Scientist: The target is an EthD domain-containing protein from Sphingobium sp. SA916.

Target sequence: MYVSLAFLKRNPNLTQQEFMDYWINVHAPMCRRILQPFGCRRYTATFPVASSAQATEGLGLDAVVQLAFDTKEQMEEALASPDFGVEERRKSSAHVFDLTAMRDMVGREHDALL

Starting minibinder: HERYASDDEAIEDIVAEFRRYIRALRAKLRRFGDSDDEIASILDDYFEAALAYAFRETDLSPEARERLRARALAVLDE

Colleague: All structures and effects of sequence changes here are inferred from computer predictions, not measured.

Scientist: What happens with F32L, D34K and Y53F in the binder?

Colleague: Computed binding drops sharply, and no reliable pose emerges. Originally, Phe32 and Asp34 meet the target's Arg90, and Tyr53 touches its Asn13. Lys34 replaces a salt-bridge partner with a like charge, which may contribute.

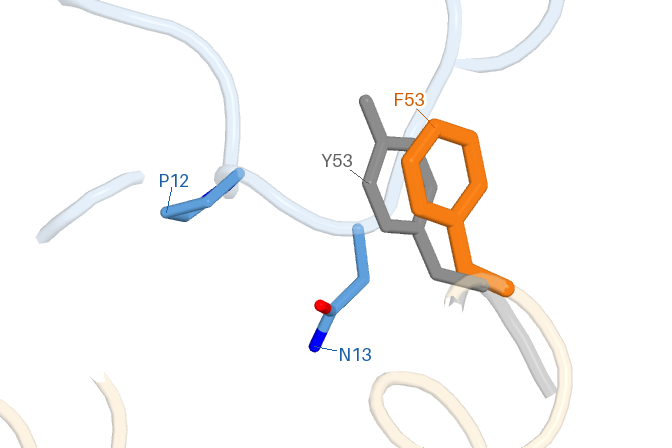
Y53F overlaid on the starting pose near Pro12 and Asn13, with the old side chain gray, the new orange and target residues blue. Dashes in these pictures mark polar contacts in a single prediction; a bond that most other predictions lack is treated as absent in the text.

Scientist: And Y21F with F32L?

Colleague: The pair underperforms badly in silico, again without a dependable pose. Tyr21, on the binder's first helix, lies against the target's Pro12, Asp98 and Thr100. Phenylalanine lacks the hydroxyl to hydrogen-bond with Asp98.

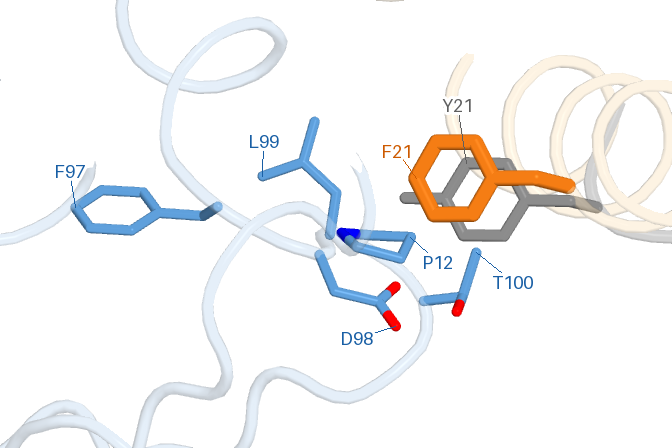
Y21F near target Pro12, Asp98 and Thr100.

Scientist: What about Y21R with F32M?

Colleague: They are predicted to weaken binding greatly. Aromatic rings disappear opposite the target's Pro12 and Arg90, but the placement is too uncertain to say which loss matters.

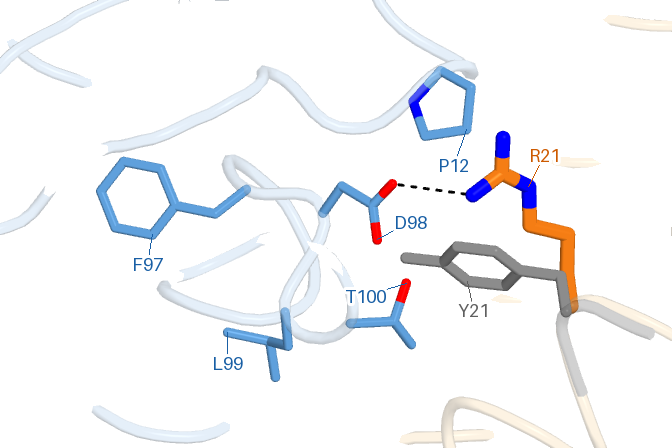
Y21R beside target Pro12 and Asp98.

Scientist: K28M alone?

Colleague: It is predicted to be very harmful, leaving the pose unresolved. Lys28 rests against the target's Leu99, which should suit methionine, so the contacts don't explain this.

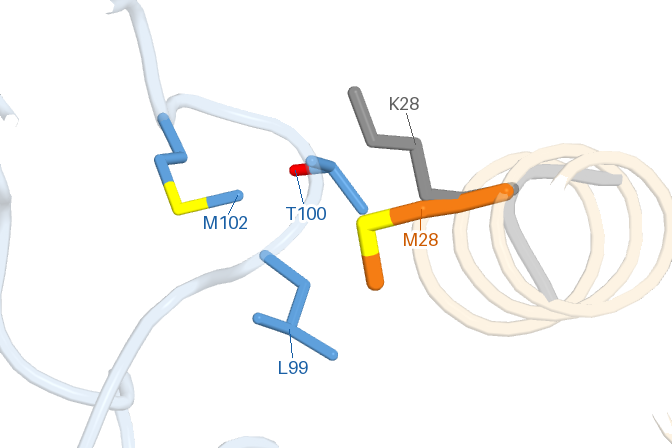
K28M overlaid on the starting pose near target Leu99 and Thr100.

Scientist: How does A49L fare?

Colleague: Computed binding rises sharply, making this the running best. On the binder's second helix, Ala49 touches only the target's Asn13, while leucine also reaches His95, probably filling spare room. The binder's Asp45 trades its salt bridge with Lys91 for a hydrogen bond to His95, and its Tyr46 gains one to Asn13.

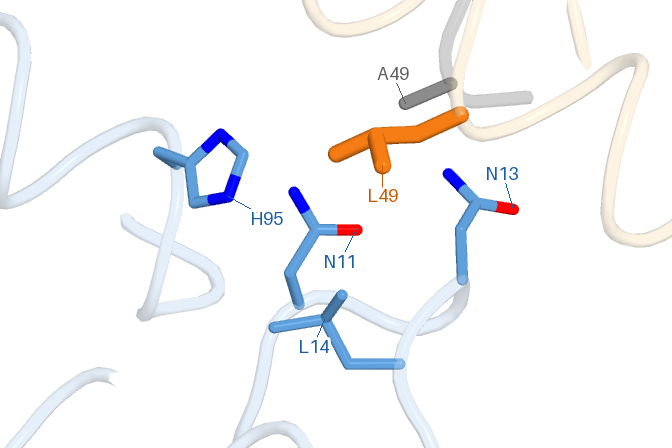
A49L among target Asn13, Leu14 and His95.

Scientist: Suppose we add L29F and F32E.

Colleague: That design underperforms heavily in silico, with no trustworthy pose. Both original residues lie against the target's Arg90. Glutamate could pair with it, but extra bulk at 29 or lost nonpolar surface at 32 may outweigh that.

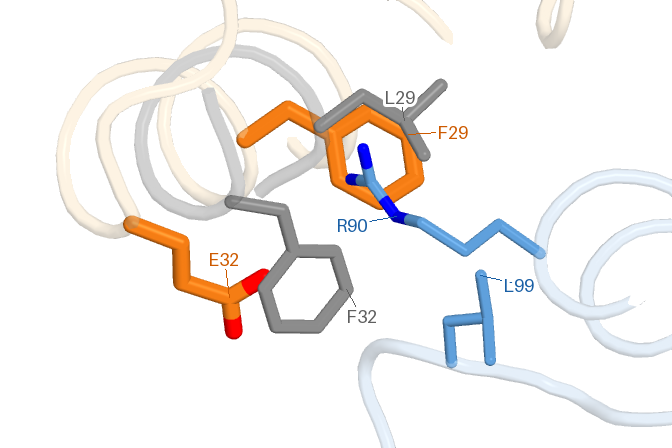
L29F and F32E near target Arg90 and Leu99.

Scientist: Y21R, E38Q and D45H?

Colleague: Computed binding falls a long way. Yet Arg21 forms a salt bridge with the target's Asp98, Gln38 removes a like charge beside Glu87, and His45 still hydrogen-bonds to His95. The cost may lie in lost packing, of position 21 against Thr100 and the binder's Tyr46 against Pro12 and Asn13.

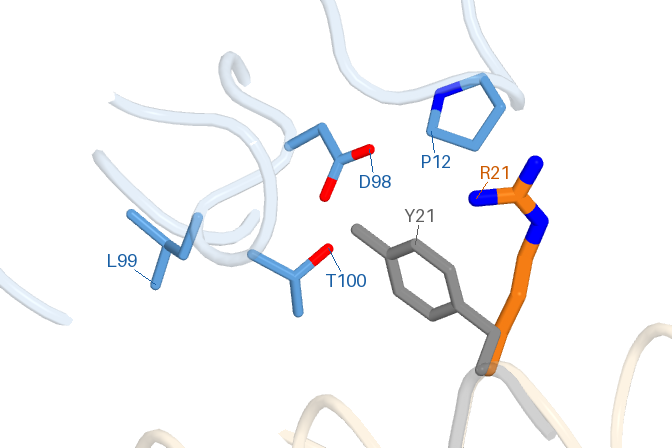
Y21R with target Pro12, Asp98 and Thr100.

Scientist: What do L25Y, D34N and S41E do?

Colleague: They are predicted to weaken binding severely, and the pose becomes uncertain. Tyrosine may crowd the target's Leu99, where Leu25 sits. Asn34 gives up the charge facing Arg90, and Glu41 replaces a serine hydrogen-bonded to Lys91.

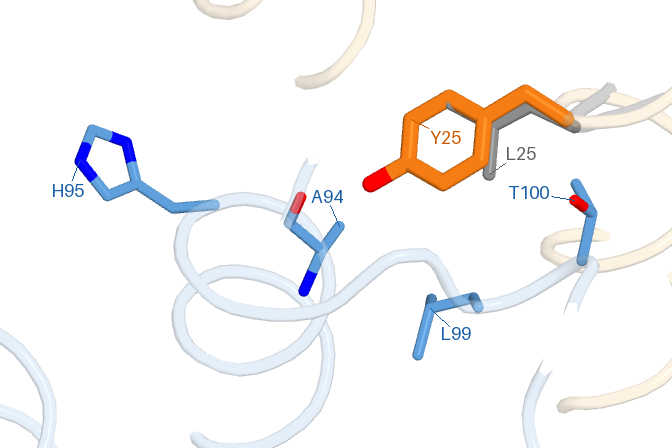
L25Y overlaid on the earlier pose near target Ala94 and Leu99.

Scientist: And Y53K with A72M?

Colleague: This outperforms the running best in silico and replaces it. Like the tyrosine, Lys53 touches the target's Asn13, but it adds a hydrogen bond to Pro12's backbone. Position 72, on the third helix, has no lasting target contact either way. Lysine seems the likelier contributor, though neither change appears alone.

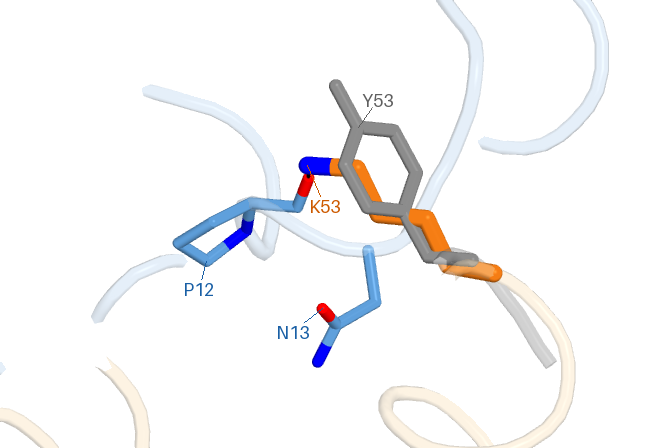
Y53K beside target Pro12 and Asn13.

Scientist: How about L25F and Y46F?

Colleague: Computed binding goes down steeply. Phe25 reaches the target's Thr100 as well as Leu99, but Phe46 cannot keep tyrosine's hydrogen bond to Asn13, and the binder's Leu29 leaves Arg90. Added nonpolar contact apparently doesn't compensate.

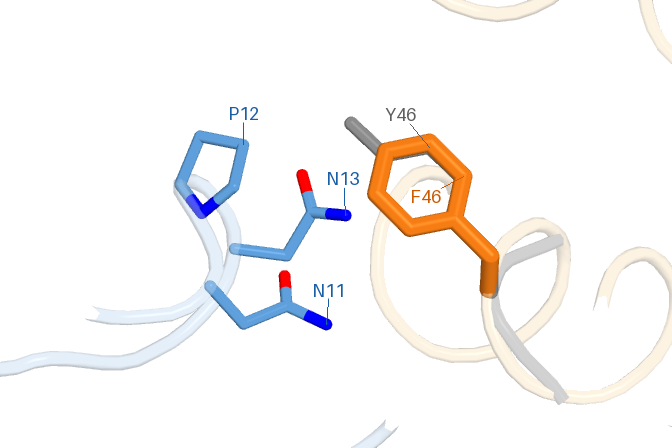
Y46F against target Asn11, Pro12 and Asn13.

Scientist: D34E with L49K?

Colleague: The pair is predicted to be very harmful. Glu34 preserves the salt bridge to the target's Arg90. Lys49 loses leucine's contact with Leu14 and hydrogen-bonds to His95, while the binder's Asp45 loses hold of that histidine. A long, charged side chain may disturb this arrangement.

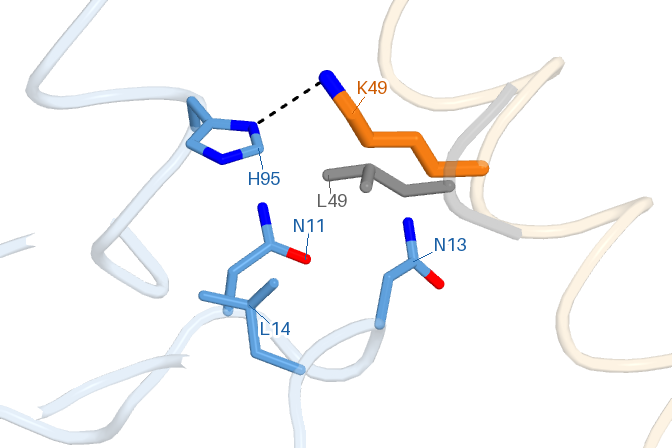
L49K near target Asn13, Leu14 and His95.

Scientist: What of L25K, D45Q and L49R?

Colleague: They underperform by a wide margin in silico, with no credible pose. Charges replace the leucines facing the target's Leu99 and Leu14, and the aspartate partnering His95 goes too. Any could be responsible.

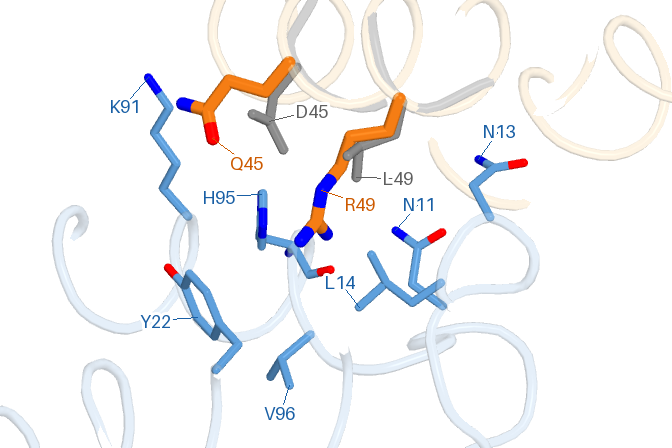
L49R and D45Q overlaid on the earlier pose near target Asn13, Lys91 and His95.

Scientist: Y21R, F32W and L49T?

Colleague: Computed binding is about level, so the running best stays. Arg21 swaps tyrosine's packing for a salt bridge with the target's Asp98, and Trp32 spans Arg90 and Leu99. Thr49 loses His95 but hydrogen-bonds to Asn11 and Asn13. Gains and losses may cancel, and arginine at 21 is evidently tolerable in some combinations.

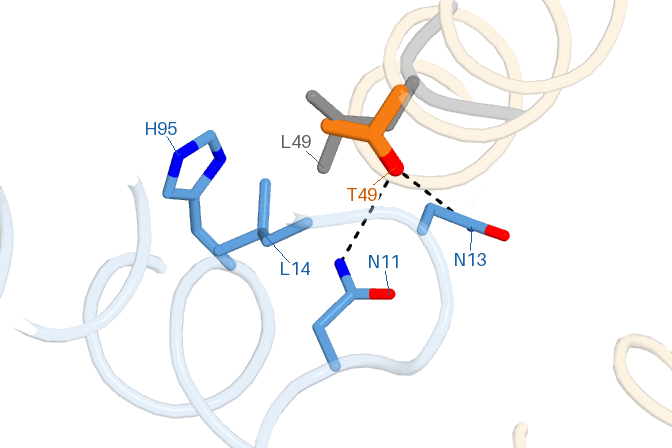
L49T among target Asn11, Asn13 and Leu14.

Scientist: What does K28V do by itself?

Colleague: It is predicted to be harmless, without a gain, and isn't kept. Lys28 now only grazes the target's Leu99, and valine settles against Thr100 instead.

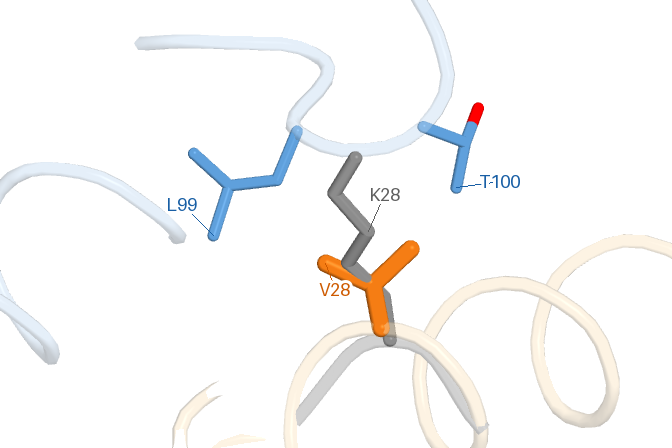
K28V beside target Leu99 and Thr100.

Scientist: And F32L with L49S?

Colleague: Computed binding hardly moves, and the running best stands. Leu32 still meets the target's Arg90, so F32L isn't always disruptive. Ser49 gives up Leu14 and His95 but hydrogen-bonds to Asn13, which may compensate.

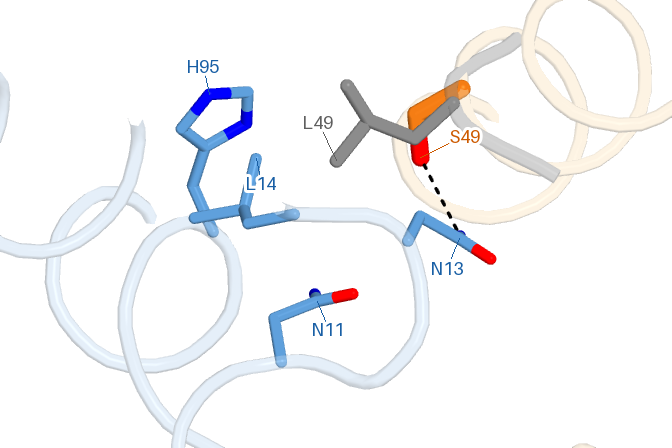
L49S near target Asn13, Leu14 and His95.

Scientist: A24H and F32Q?

Colleague: They are predicted to weaken binding. His24 makes fuller contact with the target's Thr100 than alanine does, but Gln32 and the binder's Leu29 both lose Arg90. Its new salt bridge with the binder's Glu38 apparently doesn't replace that nonpolar cover.

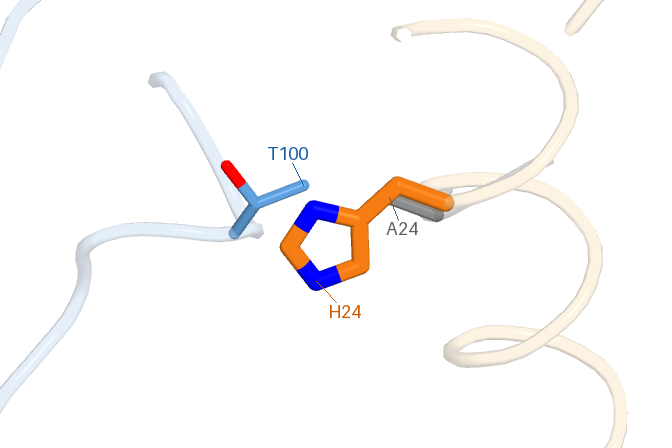
A24H next to target Thr100.

Scientist: How do K28V, D34A and Y46N fare?

Colleague: Together they outperform the running best in silico and are carried forward. Val28 covers the target's Leu99 and Thr100. Ala34, in the binder's loop, still touches Arg90, whose salt bridge passes to the binder's Glu38. Asn46 trades tyrosine's Asn13 contacts for hydrogen bonds to Asn11 and Ala94's backbone. The binder's Arg56 also pairs with Glu18, although Tyr21 loses its hydrogen bond to Asp98. Since K28V alone is neutral, the gain probably needs at least one of the others.

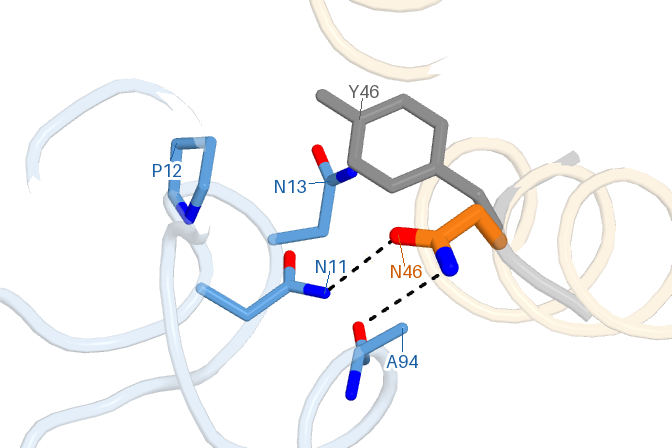
Y46N with target Asn11, Asn13 and Ala94.

Scientist: E38D with S41D?

Colleague: Computed binding is essentially unchanged, so neither is kept. Asp38 retains the salt bridge to the target's Arg90, and Asp41 turns serine's hydrogen bond with Lys91 into another. Both sit near the target's acidic Glu87, which may offset the attraction.

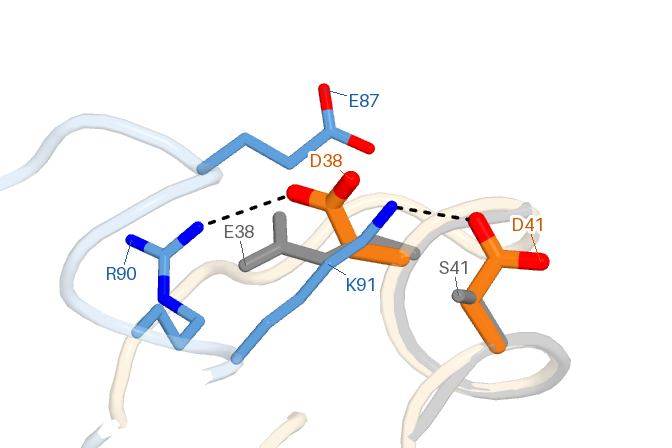
E38D and S41D facing target Glu87, Arg90 and Lys91.

Scientist: And L25K with A50G?

Colleague: Computed binding goes down sharply. Lys25 still touches the target's Leu99 and hydrogen-bonds to Ala94's backbone, but the binder's Tyr21, Ala24 and Leu29 lose contacts with Asp98, Thr100 and Arg90, respectively. Position 50 only brushes Asn13 either way, though glycine may loosen the helix.

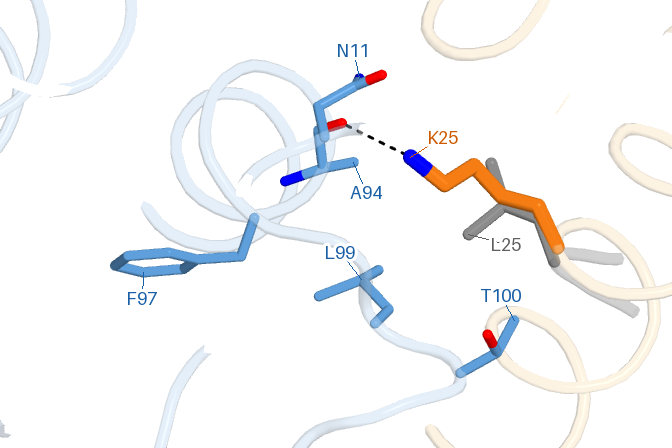
L25K near target Ala94, Leu99 and Thr100.

Scientist: Which design is best overall?

Colleague: The one carrying K28V, D34A, Y46N, A49L, Y53K and A72M. It far outperforms the start in silico, with a confidently modelled interface.

Final sequence: HERYASDDEAIEDIVAEFRRYIRALRAVLRRFGASDDEIASILDDNFELALAKAFRETDLSPEARERLRARMLAVLDE

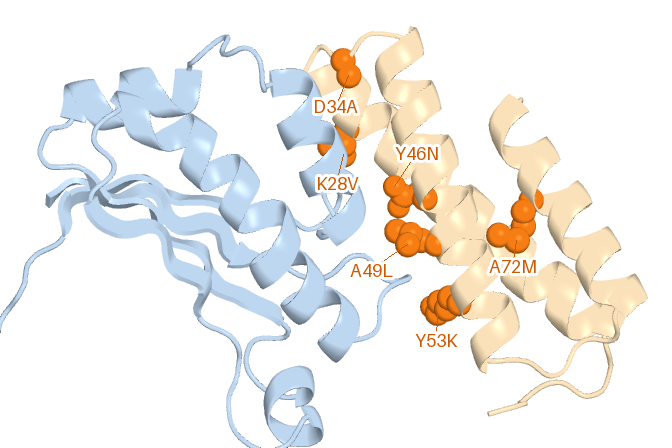
The final complex, with the target pale blue, the binder pale orange and changed side chains as orange spheres.

Scientist: So what does this target want from a binder?

Colleague: On the first helix, the predictions favor largely nonpolar side chains: Tyr21 against the target's Pro12 and Asp98, Leu25 and Val28 against Leu99, and Leu29 and a hydrophobic residue at 32 near Arg90.

On the second helix, they favor an acid at 38 for the target's Arg90, a short polar residue at 41 for Lys91, and Ile42 beside Ala94. Further along come Asp45 for His95, Asn46 for Asn11 and Ala94's backbone, Lys53 for Pro12's backbone, and Arg56 for Glu18. Leu49, against Leu14 and His95, gives the clearest single gain, though designs with serine or threonine there hold level.

They disfavor methionine at 28. Designs with long, positive side chains at 49, polar ones at 32, or replacements for Leu25 or Asp45 also underperform, though always with other changes present, so those warnings are less certain.